# Shaping a helical minibinder against the PII protein

A binder for this site on nitrogen regulatory protein PII from Spirochaetaceae faces a problem of mixed chemistry. Exposed hydrophobic side chains, some on flexible-looking loops, lie among charged ones, so a single helical face has to accommodate both. All structures and binding effects described here are computed, and however plausible, they remain predictions.

Target sequence: MQQRIEIILNQAVEEDLFDRFQAHNVGTRYTKIAPAFGKGRSGERHGDHIWPEENLVLIMYCSTEEGERIIQAAREVKQLFPNEGIKLYTMPAENIQL

Starting binder, 89 residues: KTYAERVADSAIYQAARQLDLAIARVRFKNPGISHRDAVLEAIRTKKFQKAVEDQKAWIRKELSGEEAKEYLRIFDESLEEIKQEKLAQ

The two are predicted to dock like this:
């Protein structure tokens, strides 16, 4: 049984996330969508800064067990940078053989 | 605020944010490091230095001529003040 993990994070902490993936031996297969632009509930105020914030989206398909390690890696990044945006969503997925 | 002032404010904000990230990375890799030593090490990292150069490049891209020179000087002065404030904490 597979799951789909989607991580939306600020580009500023991308390398930190992949460092944690390496430490947990996960995240070797992924699809990255960058740049991604969005609006969230971050502390940023409209009109205060003109530098566009760039995000990226990581999409991974993994076992439940590997997914637990991916989630732990993401938690470590959030703990290290509590004020930086990182969101993780998971959902069931079925891999159809082609 | 003028466009130039907004560019410069955004650039210094991003540089200050990058310094905070660099300090956090140093502390993660060096548990027990003093705050002052973490700041000194963070300033020397290639990642922080590149982030500063990226912000200065953005100022040069968005502004031109004497206006760019003026705000680059202001950026350098502001960043140095931020470094000293972090070291004093």
């Amino acid at each position: 049984m597979q799951q789909r993990i989607e991580i939306i994070l600020n580009q500023a902490v991308e390398e930190d996330l992949f460092d944690r993936f390496q430490a947990h031996n996960v995240g070797t297969r992924y699809t990255k969508i960058a740049p991604a632009f969005g609006k969230g509930r971050s502390g940023e105020r409209h009109g205060d800064h003109i530098w566009p914030e760039e995000n990226l989206v990581l999409i991974m398909y993994c076992s439940t067990e590997e997914g637990e390690r991916i989630i732990q890696a993401a938690r470590e990044v959030k703990q290290l940078f509590p004020n930086e945006g990182i969101k993780l969503y998971t959902m069931p997925a079925e891999n159809i053989q082609l | 605020k003028t466009y130039a002032e907004r560019v410069a404010d955004s650039a210094i904000y991003q540089a200050a944010r990058q310094l905070d990230l660099a300090i956090a990375r140093v502390r993660f890799k060096n548990p027990g490091i003093s705050h002052r030593d973490a700041v000194l090490e963070a300033i020397r990292t290639k990642k922080f230095q590149k982030a500063v150069e990226d912000q200065k490049a953005w100022i040069r891209k968005e502004l031109s001529g004497e206006e760019a020179k003026e705000y680059l000087r202001i950026f350098d002065e502001s960043l140095e003040e931020i470094k000293q404030e972090k070291l004093a904490q």

The binder meets the target with helices 1 and 3. At one end of the site lies a target loop bearing H49, I50 and W51; toward the other, target L80 and F81 form a hydrophobic patch. Acidic target residues E15, D16, E53 and E84 also line the site. Each mutant is compared with the baseline, the best design up to that point.

## Helix 1, from the hydrophobic patch to the loop

The first mutation is A24->E, at a binder alanine that rests against target F81. Per the model, it probably impairs recognition of the target. The glutamate still touches F81, but a carboxylate beside an aromatic face likely gives up water without finding a charged partner.

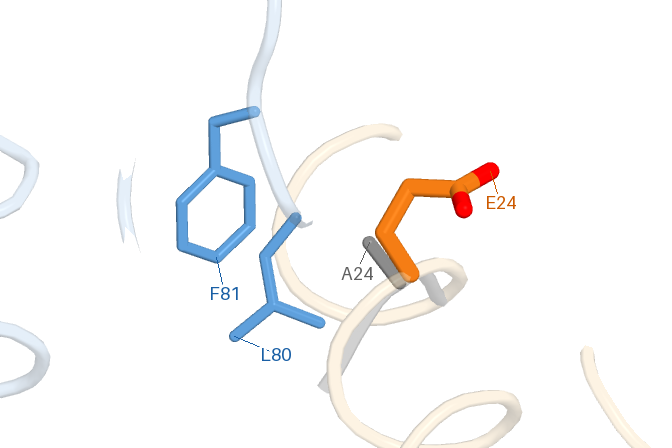
A24->E beside target L80 and F81, with the old side chain gray, the new one orange and target residues blue. Here and below, any dashes link polar atoms that lie close in one sampled model; some don't hold up in repeat predictions, and the text doesn't count them.

Binder Y13 lies against target H49. For the Y13->L mutant, we'd expect binding on par with the baseline's. Leucine only grazes target H46 and H49, which suggests that the tyrosine ring contributes little. Y13 stays for now.

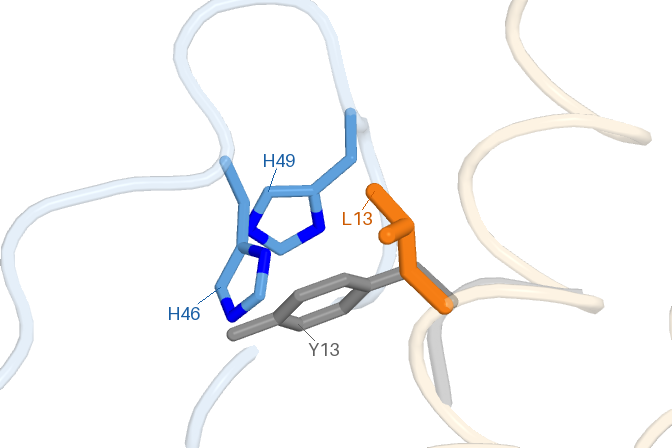
Y13->L with target H46 and H49.

The next mutant combines R17->L and W58->I. Binder R17 hydrogen-bonds to target N10 and forms salt bridges with E53 and E84, while binder W58 covers target I50 and W51. With both mutations included, the binder is predicted to fall far below the baseline. The model finds no reliable bound arrangement. Losing charge pairing and a broad aromatic surface together could explain this, though their shares cannot be separated.

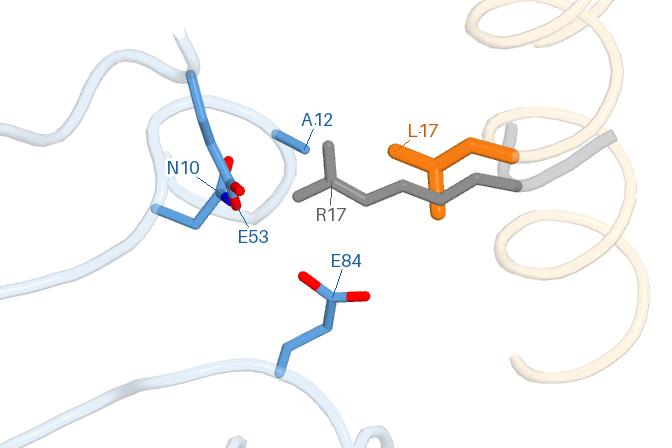
R17->L with target N10, A12, E53 and E84.

A24->W puts a large ring in place of the binder alanine next to target F81. Per the model, it probably impairs recognition severely. The tryptophan touches F81 and hydrogen-bonds to the target L80 backbone, but the binder shifts. Despite new contacts with target A12 and W51, binder Y3 and V7 leave I50, and Q14 loses its bond to E53. The ring seems too bulky for the original fit.

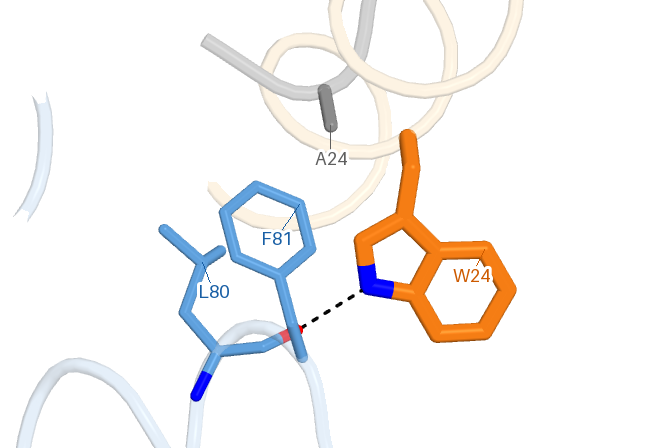
A24->W with target L80 and F81.

S10->K and F28->H come together. Binder S10 hydrogen-bonds to the target I50 backbone, and binder F28 lies against target R20 and L80. For this mutant, we'd expect weaker binding than the baseline's. Lysine touches W51 without making the backbone bond, and histidine keeps only L80. Binder V7, Y13 and W58 also lose contacts with the loop. Either mutation could be responsible, so the starting design remains the baseline.

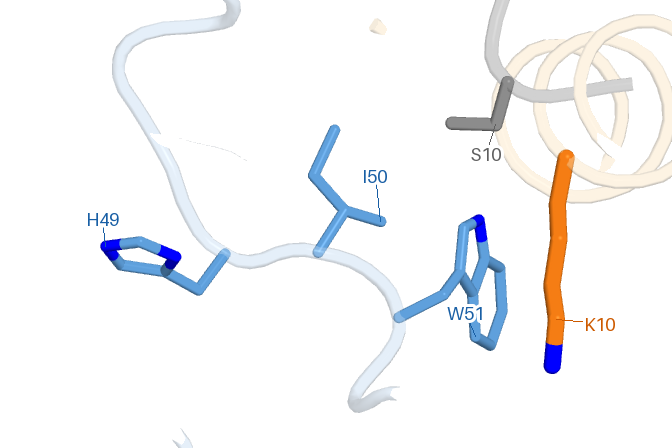
S10->K with target H49, I50 and W51.

## The flanks of the interface

Y13->S replaces the binder ring on target H49, while K47->R replaces a helix 3 lysine paired with target E15. With both included, the binder is predicted to outbind the baseline, and both are carried forward. Serine hardly reaches H49. Arginine pairs with target E15 and D16 and hydrogen-bonds to the A12 backbone. Its broad guanidinium group suits neighboring acids and offers a plausible explanation, although neither mutation is tested alone.

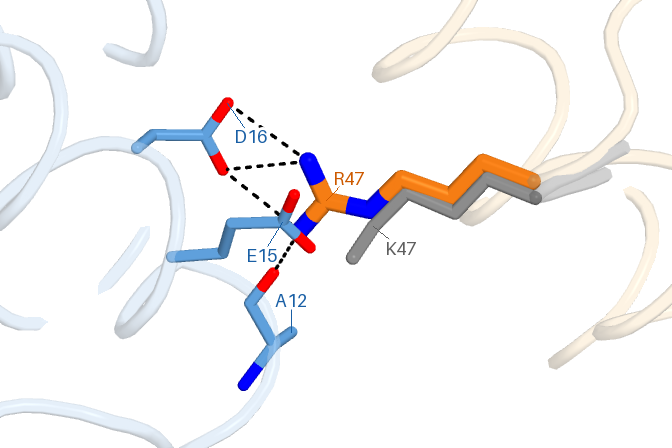
K47->R with target A12, E15 and D16.

L21->M alters a binder leucine that contacts target F81 and E84. Per the model, it probably enhances recognition. Methionine keeps those neighbors and also reaches target A12, perhaps because its longer, unbranched chain follows the surface more closely. M21 joins the baseline.

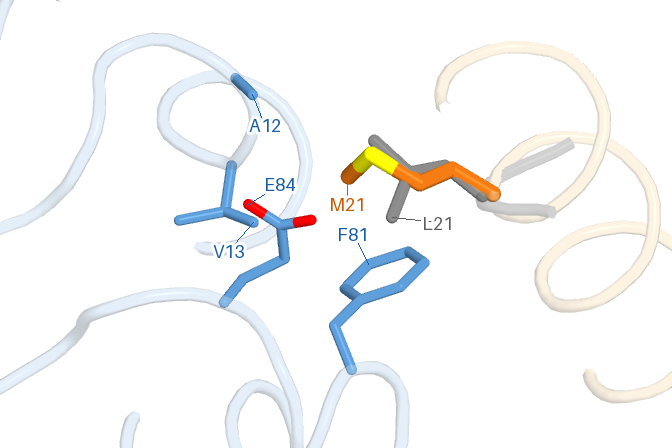
L21->M with target A12, V13, F81 and E84.

Binder R6 leans on target I50. For the R6->A mutant, we'd expect binding comparable to the baseline's. Alanine scarcely touches I50, so the arginine's contact appears dispensable. With no gain, R6 is retained.

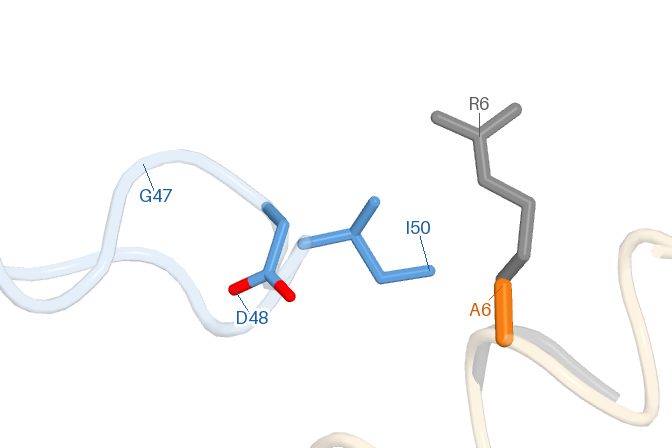
R6->A with target G47, D48 and I50.

F28->L changes the binder ring that spans target R20 and L80. As long as it is included, the binder is expected to underperform the baseline. Leucine holds L80, which binder A24 now also touches, but loses R20. Histidine lost that contact too, suggesting that phenylalanine's larger flat face is what reaches the arginine.

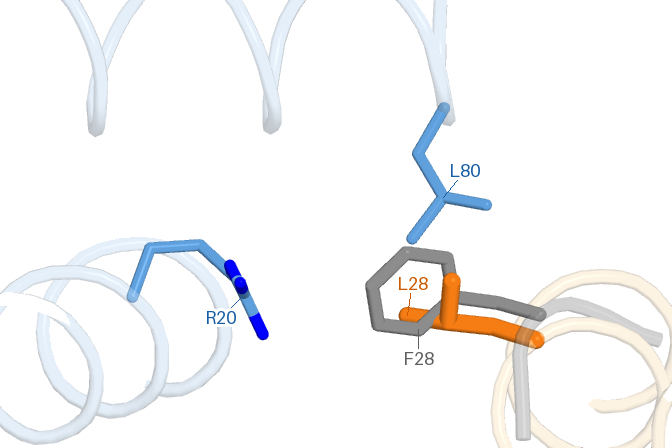
F28->L with target R20 and L80.

## The target loop and its neighboring acids

Q14->I replaces a binder glutamine that lies on target W51 and hydrogen-bonds to E53. Per the model, it probably impairs recognition. Isoleucine contacts W51, P52 and E53 but cannot hydrogen-bond through its side chain. Binder S13 gains contact with W51, while Q55 and W58 lose theirs and R17 loses N10. The branched side chain may disturb how the binder seats around W51.

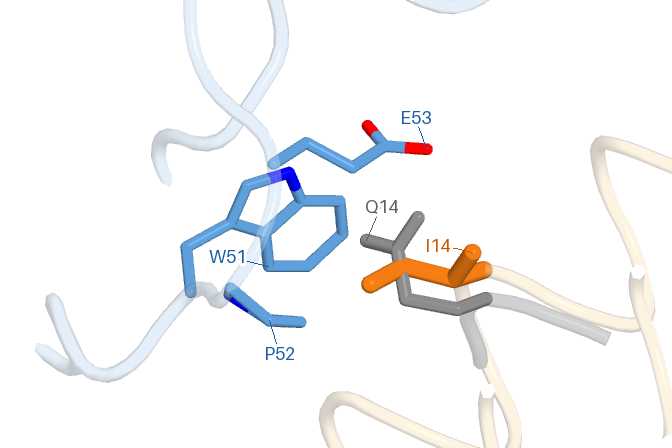
Q14->I with target W51, P52 and E53.

K1->L changes the binder's first residue, which only brushes target D48. For this mutant, we'd expect binding to match the baseline's. Leucine makes no lasting target contact. Binder Y3 leaves I50 and S10 gains a bond to the W51 backbone, with no apparent net effect. The terminus seems peripheral, and K1 stays.

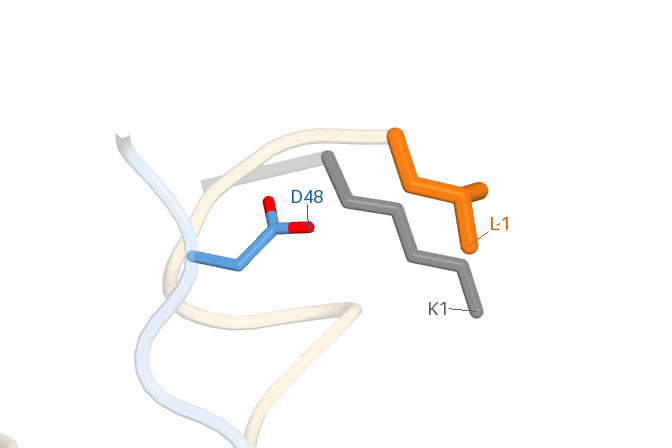
K1->L with target D48.

D9->T is paired with R17->E. Binder D9 skims target H49; R17 engages target N10, E53 and E84, though it also lies near the positive R45. With both included, the binder is predicted to underperform the baseline. Threonine has no stable contact, and glutamate puts a negative charge near E84. Exchanging attraction for repulsion is the likely cause, although the pair does not isolate it.

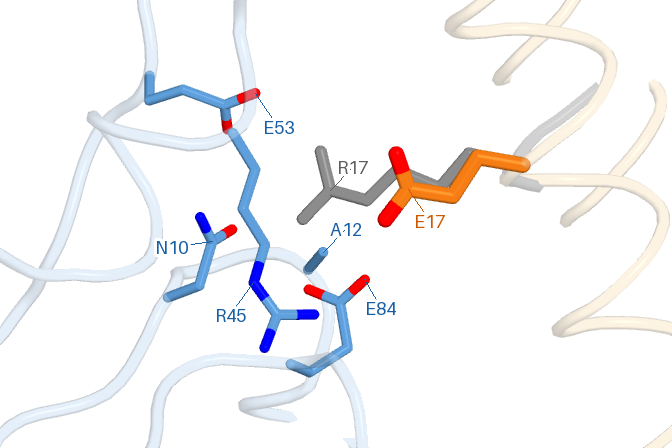
R17->E with target N10, A12, R45, E53 and E84.

V7->F enlarges a binder side chain beside target I50. Per the model, it probably impairs recognition. Phenylalanine still contacts I50, and binder A24 picks up L80, but the hydrogen bonds from S10 to the I50 backbone and from Q14 to E53 disappear. The added bulk may push the loop out of register with helix 1.

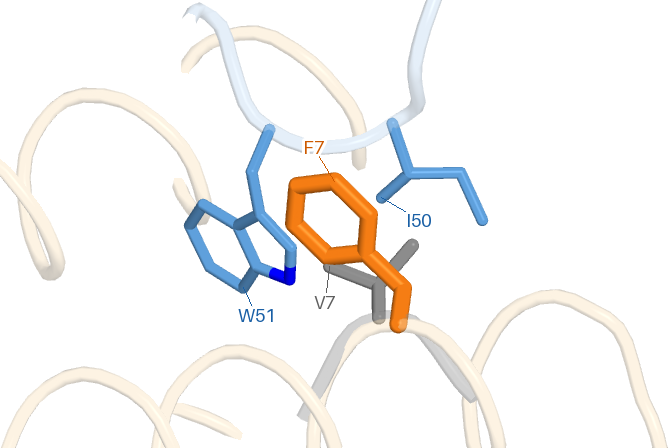
V7->F with target I50 and W51, the old binder laid onto the new pose.

## The center of the interface

M21->N and Q55->M swap polar and nonpolar character at separate sites. Binder M21 touches target A12, F81 and E84, and binder Q55 touches W51. For this mutant, we'd expect binding on par with the baseline's. Asparagine gives up A12 but hydrogen-bonds to E84, and methionine stays on W51. Binder Q14 and R17 lose their hydrogen bonds to E53 and N10. The mutations may offset each other or may each be neutral; neither is kept.

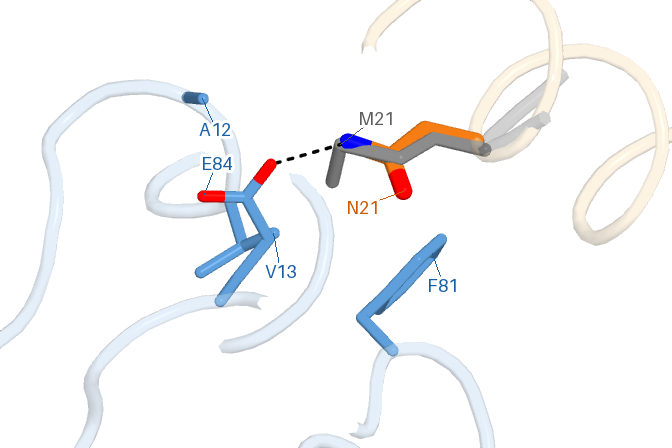
M21->N with target A12, V13, F81 and E84.

R6->P and R17->I remove the binder arginines that contact target I50 and the N10, E53 and E84 cluster, respectively. With both included, the binder is predicted to bind far more weakly than the baseline. Proline barely reaches I50, and isoleucine barely reaches E84. Beyond the lost salt bridges, proline may distort helix 1, since it lacks a backbone NH.

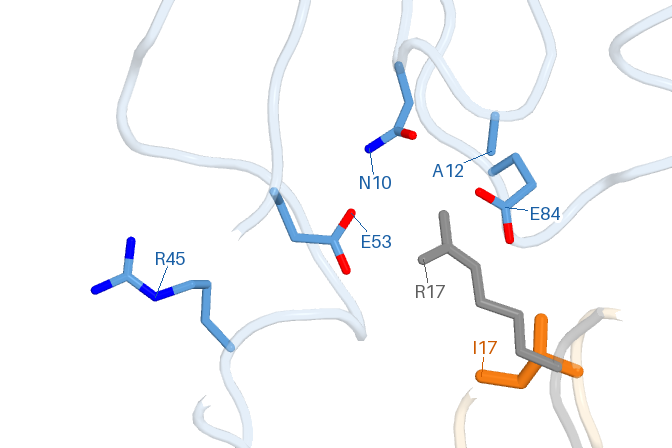
R17->I with target N10, A12, R45, E53 and E84.

Y3->R replaces a binder ring on target I50, while R17->K keeps the positive charge facing N10, E53 and E84. Per the model, the pair probably impairs recognition. The new arginine finds no steady partner, and lysine retains only the E84 salt bridge. Charge alone may not substitute for arginine's reach, though the lost Y3 contact could also contribute.

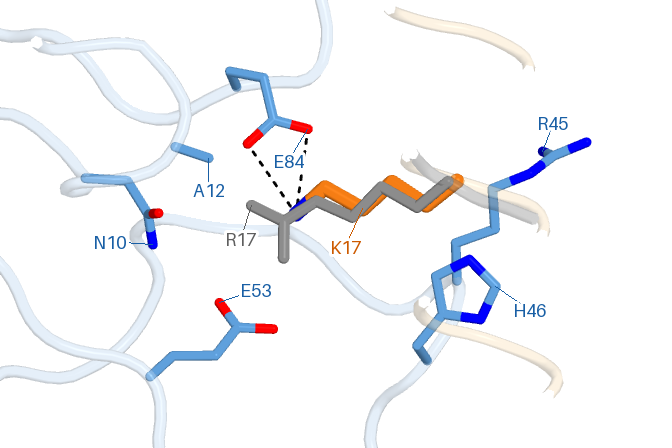
R17->K with target N10, A12, R45, H46, E53 and E84.

R17->I now appears alone, replacing the binder's partner for target N10, E53 and E84. For this mutant, we'd expect weaker binding than the baseline's. Isoleucine touches target R45 but cannot pair with the acids, which supports a role for the salt bridges. The decline is smaller than with R6->P added, implying that proline carries its own cost.

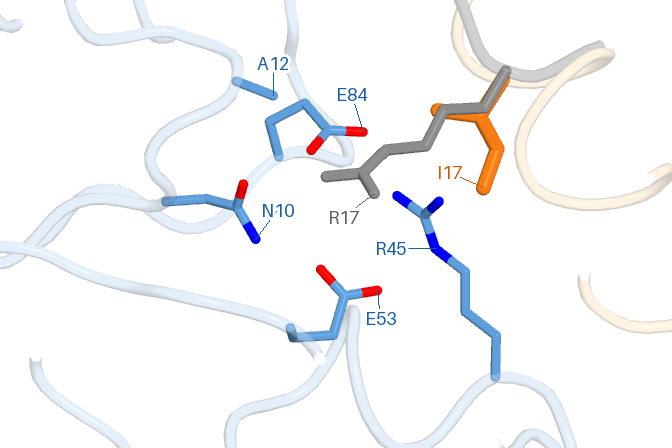
R17->I with target N10, A12, R45, E53 and E84.

Q55->I changes the helix 3 glutamine lying on target W51. As long as it is included, the binder is predicted to outbind the baseline, so it is kept. Isoleucine also lies on W51, and its nonpolar surface probably suits the indole better than an amide does. The hydrogen bonds from binder Q14 to E53 and R17 to N10 vanish, so neither appears essential.

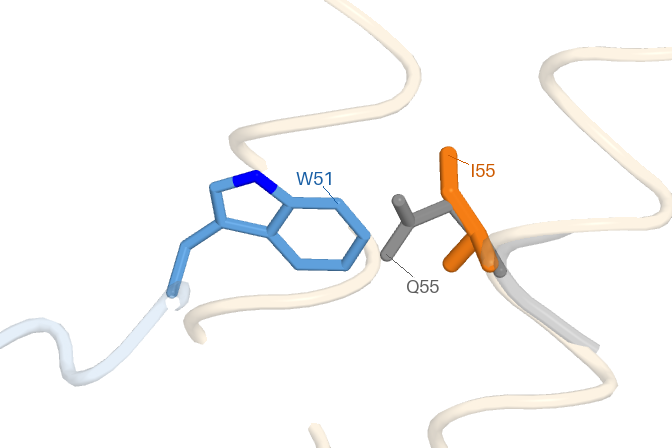
Q55->I with target W51.

## What the target asks of a binder

The best design carries Y13->S, L21->M, K47->R and Q55->I. Its interface is modelled with confidence, and it is predicted to bind far better than the starting design.

Final binder: KTYAERVADSAISQAARQLDMAIARVRFKNPGISHRDAVLEAIRTKRFQKAVEDIKAWIRKELSGEEAKEYLRIFDESLEEIKQEKLAQ

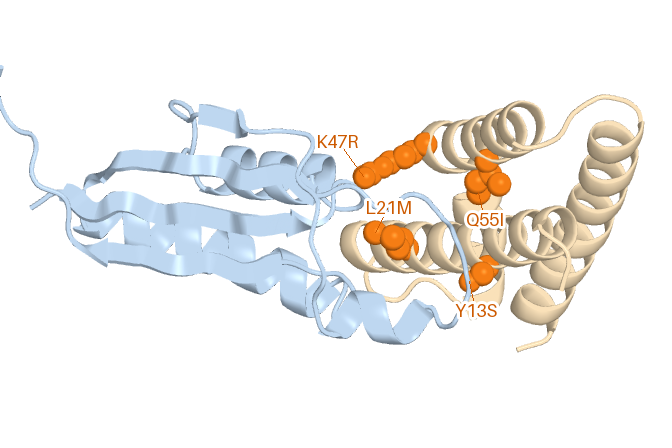
The final complex, with the target pale blue, the binder pale orange and side chains that differ from the start as orange spheres.

The predictions favor nonpolar cover at both ends of the site. Around target I50 and W51, this comes from binder I55 and W58, accompanied by Q14 and a small S10 that bonds to the loop backbone. Around target L80 and F81, they favor flexible M21, small A24 and aromatic F28, which also reaches R20.

For the target's acids, the favored designs supply arginines: binder R17 for E53 and E84, R47 for E15 and D16, and the unvaried R25 for D16. Binder positions 1 and 13 appear tolerant, as does position 6 apart from proline. The predictions argue against replacing R17, adding bulk at 7 or 24, placing an acid at 24, and putting isoleucine at 14 or leucine at 28.